# Designing a nanobody against archaeal SepF

The target is the archaeal cell division protein SepF.

Target sequence: MAHSPLYVKALPLQELDDVEIIKTEIRTGNILIVRITPLARKSVDETKLAITELTDHVKSIGGDIARLGEERIVITPPGVKIWRRETASPESAIPAVPLQKETLPGTS

Starting nanobody, numbered sequentially along the chain: QLQLVESGGGLVQAGGSLRLSCTASGSTNSMGWFRQGPGKEREFVAYIFWSSGNTYYADSVKGRFTISRDNAKNTLYLQMNSLKSEDTAVYYCAARGEIYPRPRVWGKGTRVTVSS

Predicted structure:
């Protein structure tokens, strides 16, 4: 079964194409904590796309994904479930849109 | 080293169409189009994720532009329809390599001018 430590890795989402780097890390079988704030401050729309891409990928491999506070999401590999207090449906289990600030500085 | 070469820009009348191409010289993961209009900052236009094929567009171009990729030719396309004068800009291709350190690179750009 498992023969080495299971790591929890922290990663930033700074640009939309960081999603492809994060997908590579998901395949290592570790738990990921992804800070979405850097991208969210620049573009809410790109952040929504990034989370959609990650959710699709995680579900395709049997992992789990959920919001962890206002600034982060947690991603788990197959065999590790994220506990939720209520019965979750697939629609409600996908993390809500990232926290939006009233104003994003320098965004067009 | 990854290099990107854009082509297909030119002069076109409003309502017309153009197709831009961007050929990559090496392995890429994800690619996108950006543009810079006169006196403006560079802005996002369209993006395509490699593994899923999912696409995303700036609101200003939704329904008019289509991004696509030919993996055999290592080429990214942007089909631009119903062009408007505000689409006048230098269009840049951007990509990130698949192999660490995965540098982000930009092409030199191709100019699109939309006349009324």
């Amino acid at each position: 079964m498992a023969h080495s430590p299971l790591y929890v890795k922290a990663l930033p989402l700074q640009e939309l194409d960081d999603v492809e780097i994060i997908k590579t890390e998901i395949r290592t079988g570790n738990i990921l904590i992804v800070r979405i704030t850097p991208l969210a401050r620049k573009s809410v729309d790109e952040t929504k796309l990034a989370i959609t891409e990650l959710t699709d990928h995680v579900k395709s491999i049997g992992g789990d994904i959920a919001r962890l506070g206002e600034e982060r999401i947690v991603i788990t590999p197959p065999g590790v479930k994220i506990w939720r207090r209520e019965t979750a449906s697939p629609e409600s289990a996908i993390p809500a849109v990232p926290l939006q600030k009233e104003t994003l500085p320098g965004t067009s | 080293q990854l290099q990107l070469v854009e082509s297909g820009g030119g002069l076109v009348q409003a309502g017309g169409s153009l197709r831009l191409s961007c050929t990559a010289s090496g392995s890429t993961n994800s690619m996108g189009w950006f543009r810079q209009g006169p006196g403006k900052e560079r802005e996002f236009v369209a993006y395509i994720f490699w593994s899923s094929g999912n696409t995303y567009y700036a609101d200003s171009v939704k329904g008019r532009f289509t991004i696509s990729r030919d993996n055999a030719k290592n080429t990214l396309y942007l089909q631009m329809n119903s062009l408007k004068s505000e689409d006048t800009a230098v269009y840049y291709c951007a990509a990130r390599g698949e192999i660490y350190p995965r540098p982000r690179v930009w092409g030199k750009g191709t100019r699109v001018t939309v006349s009324s």

However plausible they look, all structures and binding effects described here are computed predictions, not measurements.

## The framework face and CDR2

I'm deciding whether to order the Y56->K variant. Is it predicted to bind better or worse than the starting design, our first incumbent?

Result: Worse; predicted binding drops. The binder's Y56 rests against target D45 and L49, and with lysine there the complex cannot be modelled reliably. A positive charge might seem to suit D45, but it probably cannot replace a broad ring covering the hydrophobic L49.

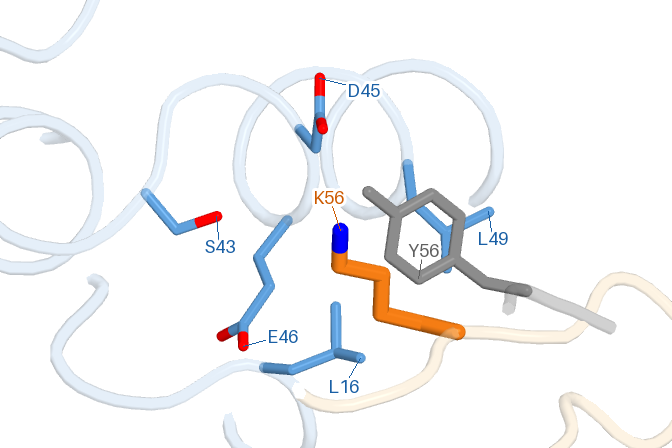
Y56->K near target D45, E46 and L49, with the old side chain gray, the new one orange and target residues blue. These views use one predicted model apiece and draw its polar contacts as dashes; the description keeps to bonds found in a majority of the models.

Does the S51->R/S52->E variant gain or lose predicted affinity?

Result: It loses predicted affinity. In the incumbent, S51 hydrogen-bonds to target K23 and S52 to target E53, while the variant has no dependable bound position. Each mutation puts a longer side chain beside a like charge, so repulsion or crowding is a likely cause.

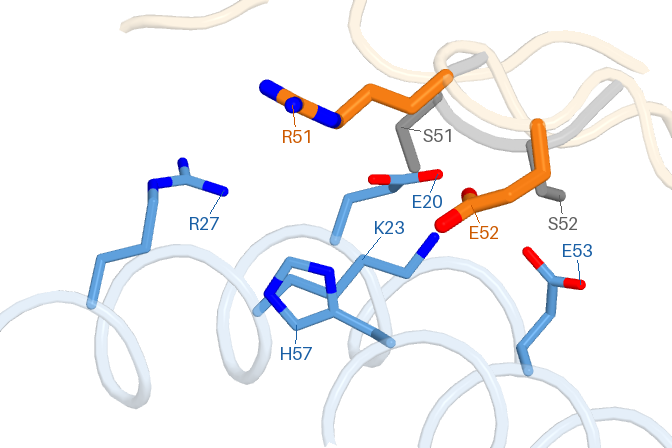
S51->R/S52->E laid onto the earlier design's pose, with target E20, K23, R27 and E53.

## Framework aromatics and CDR3 arginines

If we introduce Y47->L/R104->H, should we expect the binder to improve?

Result: No, expect a decline. The binder's Y47 lies against target L16 and D17, and its R104 forms salt bridges with target E15 and D17. The variant's placement is uncertain. Histidine is short and mostly uncharged, and leucine lacks tyrosine's ring and hydroxyl, so either could be responsible.

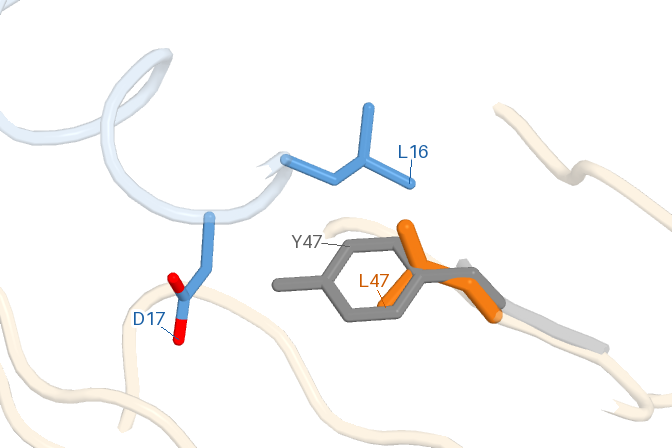
Y47->L laid onto the earlier design's pose, beside target L16 and D17.

Does Y47->L/F49->W leave predicted binding intact?

Result: No, it is predicted to impair binding. The binder's F49 sits between helical stretches of the target, touching L16, V19 and E20 on one side and L49 and E53 on the other. No trustworthy complex emerges for the variant. Tryptophan may be too bulky here, though losing Y47 could also explain the decline.

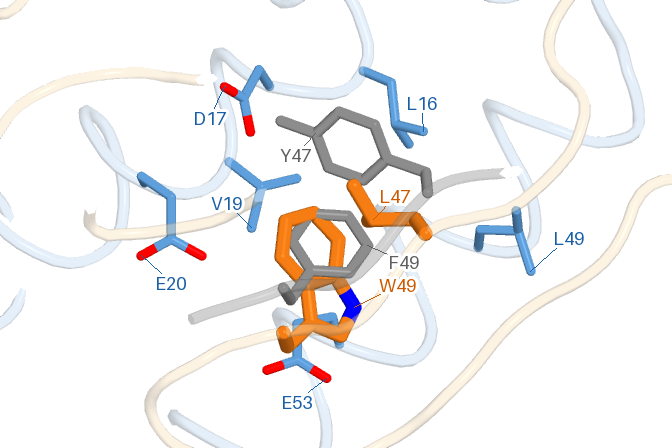
Y47->L/F49->W among target L16, D17, V19, E20, L49 and E53.

Does the R102->Y/R104->N variant outperform the incumbent in modelled binding?

Result: No, it is predicted to underperform. The binder's R102 only grazes target I21 and T24, whereas its R104 pairs with target E15 and D17. The new contacts cannot be established, but removing positive charge opposite such an acidic patch is a plausible cost. The starting design remains the incumbent.

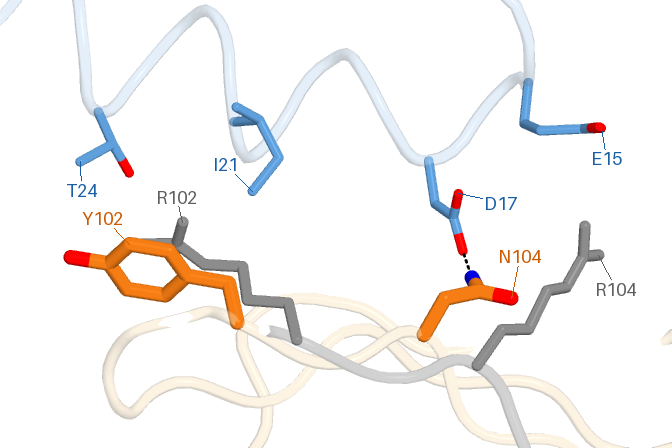
R102->Y/R104->N with target E15, D17, I21 and T24.

## Around target D17 and E20

Should N29->I/P101->V be avoided?

Result: No, it boosts predicted binding and becomes the incumbent. Binder residue 29 touches target E20 both before and after, and residue 101 has no lasting contact in either form. The gains lie elsewhere: binder S51 hydrogen-bonds to target E20, while binder Y100 and R104 settle against target I21 and E15, respectively. The loops may sit more favorably, though neither mutation can be credited alone.

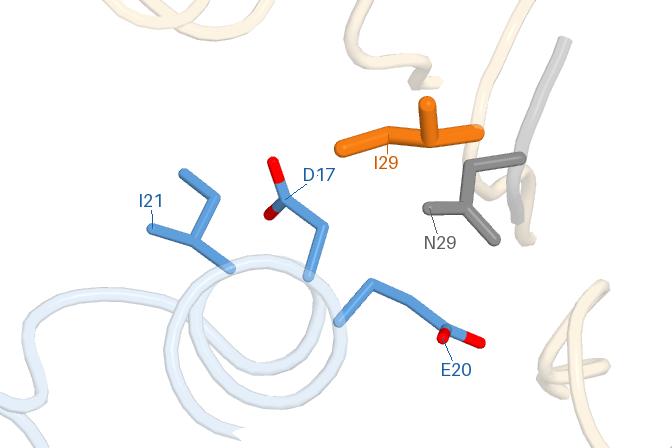
N29->I beside target D17, E20 and I21.

Before I order S30->H/R104->Y, is it expected to bind better or worse than the incumbent?

Result: Much worse; predicted binding drops sharply. The incumbent's S30 touches target D17, and its R104 both lies against and salt-bridges target E15 and D17. The variant finds no convincing position on SepF. Tyrosine cannot supply that charge pairing, and histidine may crowd a spot that serine fits.

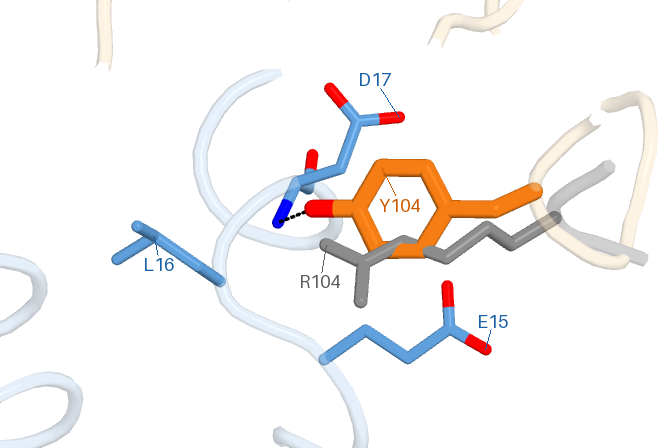
R104->Y beside target E15, L16 and D17.

Is affinity predicted to rise or fall with F49->K/S51->K?

Result: It is predicted to fall steeply. Binder F49 covers target L16, V19, E20 and E53, while binder S51 hydrogen-bonds to target E20 and K23. The lysine variant cannot be placed with confidence. Despite the acids nearby, one charge would probably face hydrophobic side chains and the other the target's own K23.

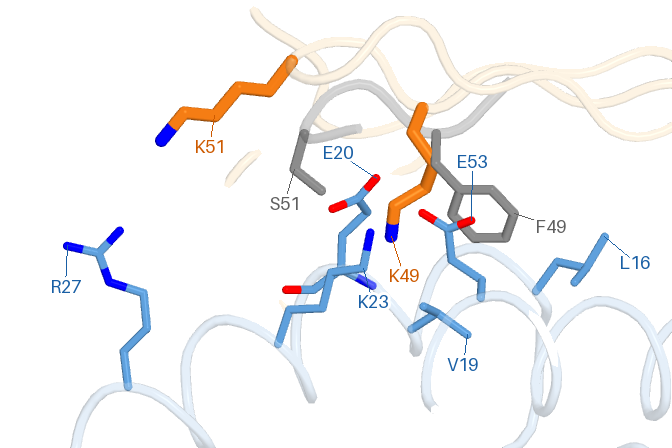
F49->K/S51->K laid onto the earlier design's pose, with target L16, V19, E20, K23 and E53.

Should we expect an improvement from introducing W50->S/P103->N?

Result: Yes, improvement is expected, and both mutations are carried forward. Binder W50 makes a backbone hydrogen bond with target E20, which S50 only brushes, and binder residue 103 has no consistent contact before or after.

Elsewhere, target D17 changes partners, gaining hydrogen bonds from binder S30 and Y47 while losing its packing with Y47 and its salt bridge with binder R96. Binder I99 also comes to rest on target E20. Removing the bulky tryptophan may let the loops resettle, but the mutation at 103 could contribute too.

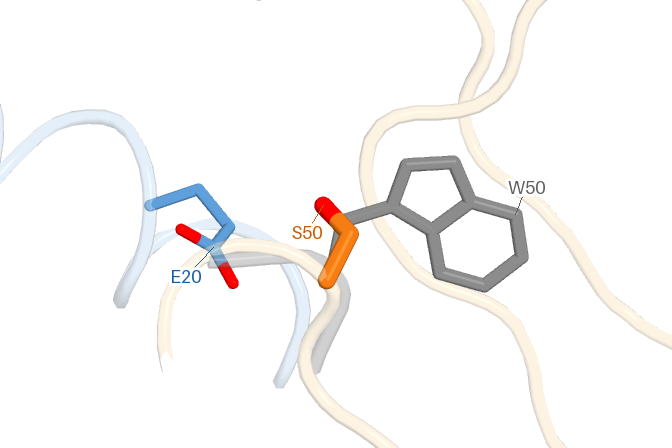
W50->S next to target E20.

## CDR3 and the hydrophobic contacts

Is binding predicted to stay intact with F49->D/I99->N?

Result: No, predicted binding is severely impaired. The incumbent's F49 contacts target L16, V19, E20 and E53, and its I99 lies along target E20 and I21. The variant has no reliable binding mode. Both mutations remove hydrophobic surface, and aspartate is probably also repelled by the target's glutamates.

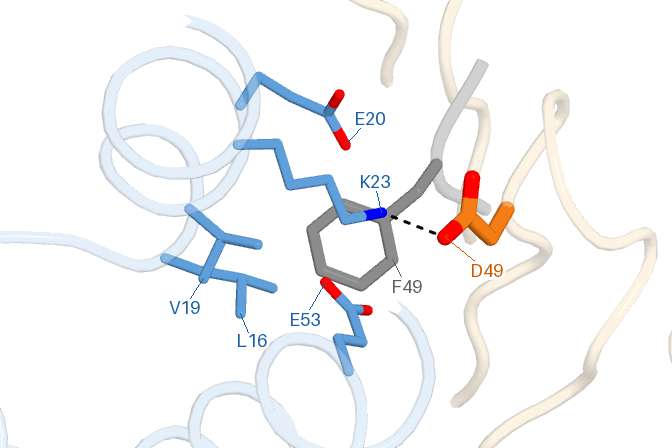
F49->D among target L16, V19, E20, K23 and E53.

Is R96->K/N103->K expected to outperform the incumbent?

Result: No, it underperforms in the prediction. Binder R96 forms salt bridges with target E15 and D18 and leans on D17; lysine keeps the D17 and D18 contacts but loses E15. Binder residue 103 still has no stable partner, and binder R102 loses touch with target Q14. Arginine's broad charged tip may span these acids better than lysine's, although the variant does not isolate that effect.

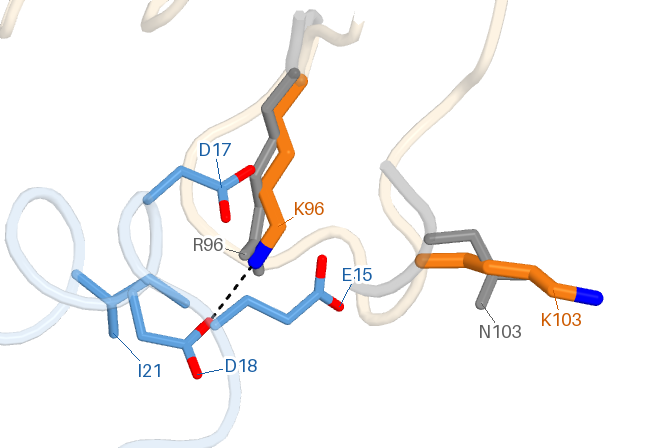
R96->K/N103->K with target E15, D17, D18 and I21.

Is I99->R/Y100->I a variant to avoid?

Result: Yes, predicted binding drops. Binder I99 rests on target E20 and I21, and binder Y100 skims target I21, T24 and E25. Neither replacement holds a contact. Binder R96 regains its salt bridge to target D17, but binder R102 leaves target Q14, and binder D59 comes near the similarly charged target D45. This part of the loop seems to benefit more from packing than from extra charge.

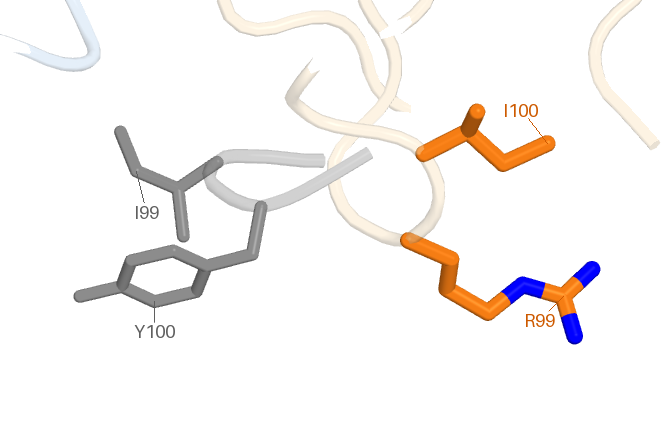
I99->R/Y100->I with the old binder laid onto the new pose and no target residue close enough to draw.

## CDR1 and its neighbors at the interface

I'm considering ordering I29->A. Is its modelled binding better or worse than the incumbent's?

Result: Better; modelled binding improves, and this variant becomes the incumbent. Alanine gives up isoleucine's contact with target E20. Binder S30 switches its hydrogen bond from target D17 to E20, binder S51 gains a backbone hydrogen bond with E20, and binder Y47 bonds to the backbone of D17. Binder R102 loses its contact with target Q14.

This single mutation shows that a direct contact from position 29 is dispensable. The smaller side chain plausibly leaves other residues room to form better hydrogen bonds.

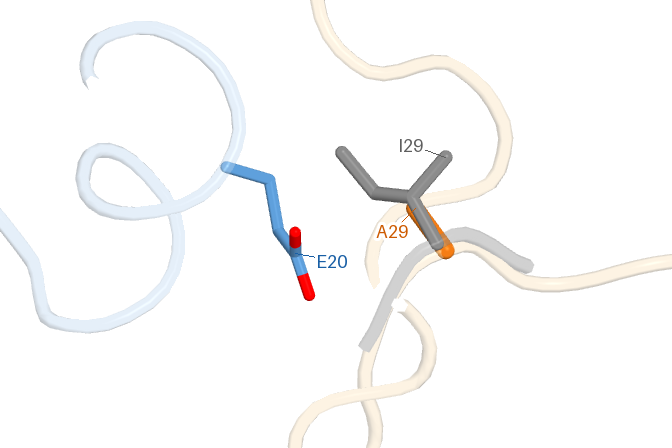
I29->A next to target E20.

Does A29->Q/S30->D gain or lose computed affinity?

Result: It loses a great deal of computed affinity. Binder residue 29 still has no firm contact, and D30 merely touches target E20 where S30 hydrogen-bonds to it. Binder Y47 loses a hydrogen bond to target D17, and binder R96 loses its salt bridges to target E15 and D18. An acid pressed against E20 probably unsettles the patch, though glutamine may share the blame.

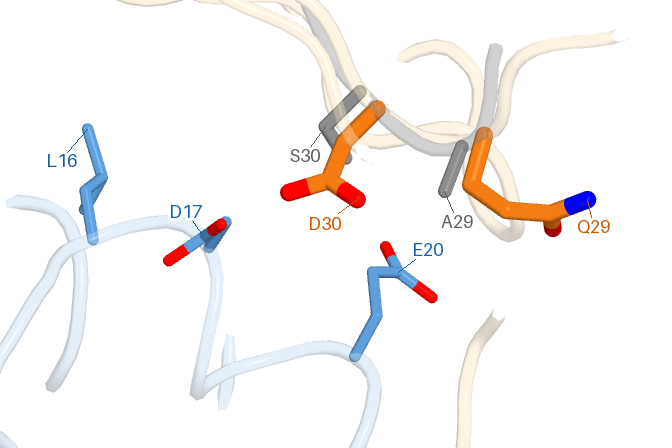
A29->Q/S30->D with target L16, D17 and E20.

If we make F49->L, should we expect a better binder?

Result: No, a decline is expected. Leucine keeps phenylalanine's contacts with target V19, E20 and E53, but trades L16 for D17. Binder R96 gains a hydrogen bond to the target's D17 backbone as binder Y47 loses its own, and binder N54 and Y56 stop packing against target E53 and T52, respectively. Hydrophobicity alone appears insufficient, and the ring's size and shape may help seat its neighbors.

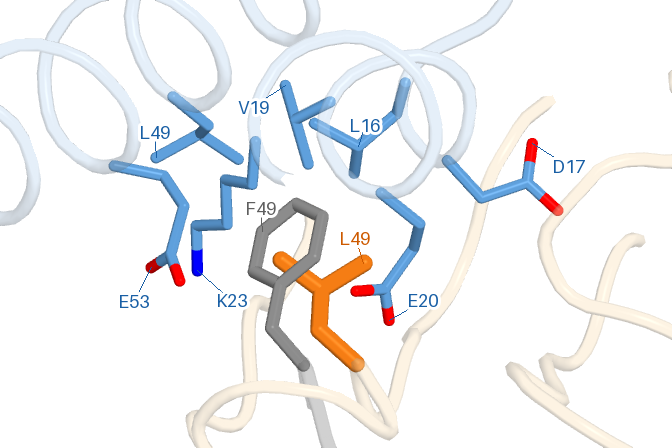
F49->L among target L16, D17, V19, E20 and E53.

Does A29->K/R96->T preserve predicted binding?

Result: No, it weakens predicted binding. Neither alanine nor lysine at binder position 29 engages the target steadily. T96 still touches target D17 but lacks arginine's salt bridges to E15, D17 and D18. Binder Y47 also loses its bond to the D17 backbone, and binder Y100 loses its packing on target I21 and its hydrogen bond to E25. The missing salt bridges are the likeliest cause, though the mutations are not tested separately.

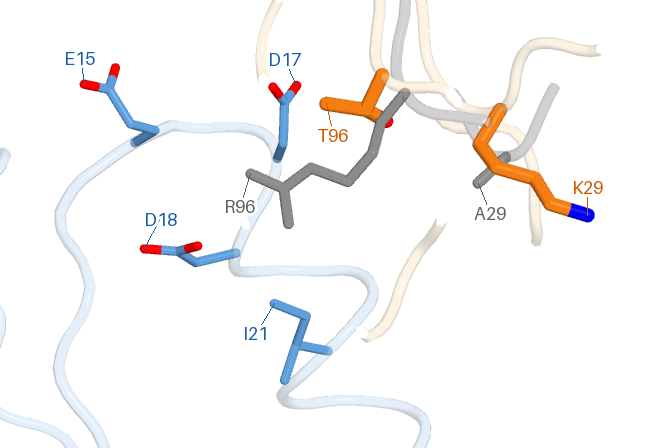
A29->K/R96->T with target E15, D17, D18 and I21.

Does A29->G/E98->P outdo the incumbent in predicted binding?

Result: No, it is predicted to fall short. Neither binder position has a persistent contact before or after, so direct contacts do not explain the result. Binder Y47 nevertheless loses its bond to the backbone of target D17, and binder R96 its salt bridges to target E15 and D17. Flexible glycine or rigid proline may alter the loops' shape.

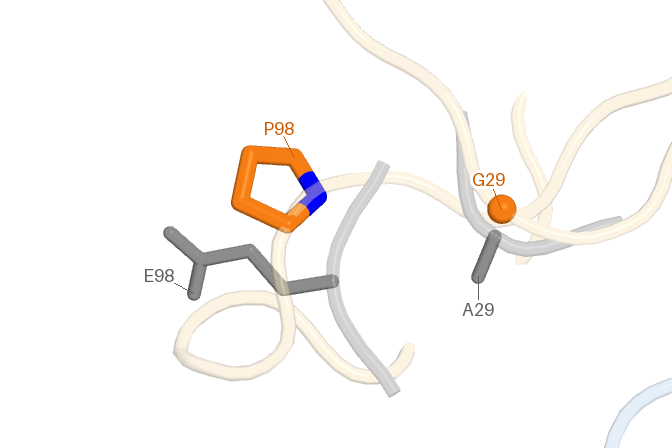
A29->G/E98->P, with no target residue close enough to draw.

## The whole interface

The best design carries N29->A/W50->S/P101->V/P103->N and is predicted to bind far better than the starting nanobody, with a confidently modelled interface.

Final sequence: QLQLVESGGGLVQAGGSLRLSCTASGSTASMGWFRQGPGKEREFVAYIFSSSGNTYYADSVKGRFTISRDNAKNTLYLQMNSLKSEDTAVYYCAARGEIYVRNRVWGKGTRVTVSS

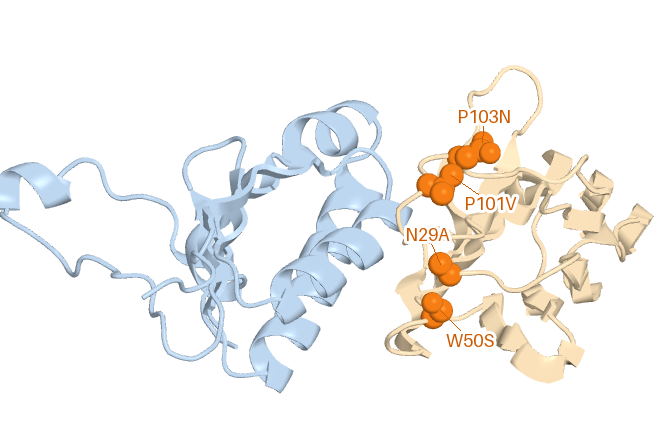
The final complex, with the target pale blue, the binder pale orange and side chains that differ from the start as orange spheres.

The predictions favor a binder that covers SepF's hydrophobic patch with aromatic rings. Binder F44, Y47, F49 and Y56 together pack over target L16, V19 and L49. Single mutations support phenylalanine over leucine at 49 and tyrosine over lysine at 56.

They also favor arginines at binder positions 96, 102 and 104, facing the target's acidic E15, D17 and D18, with binder I99 and Y100 lying on target I21. Small polar residues supply hydrogen bonds: binder S30, S50 and S51 to target E20, S51 also to target K23, and binder S52 and N54 to target E53. At binder position 29, alanine is preferred to isoleucine.

The changes to avoid, judging mostly from paired mutations, are a charge at binder position 49, an acid at 30, long charged side chains at 51 and 52, and loss of the arginines. Although the site is acidic, no variant that adds a lysine or arginine improves predicted binding, so positive charge appears useful only where it pairs with the target's acids without displacing packing or hydrogen bonds.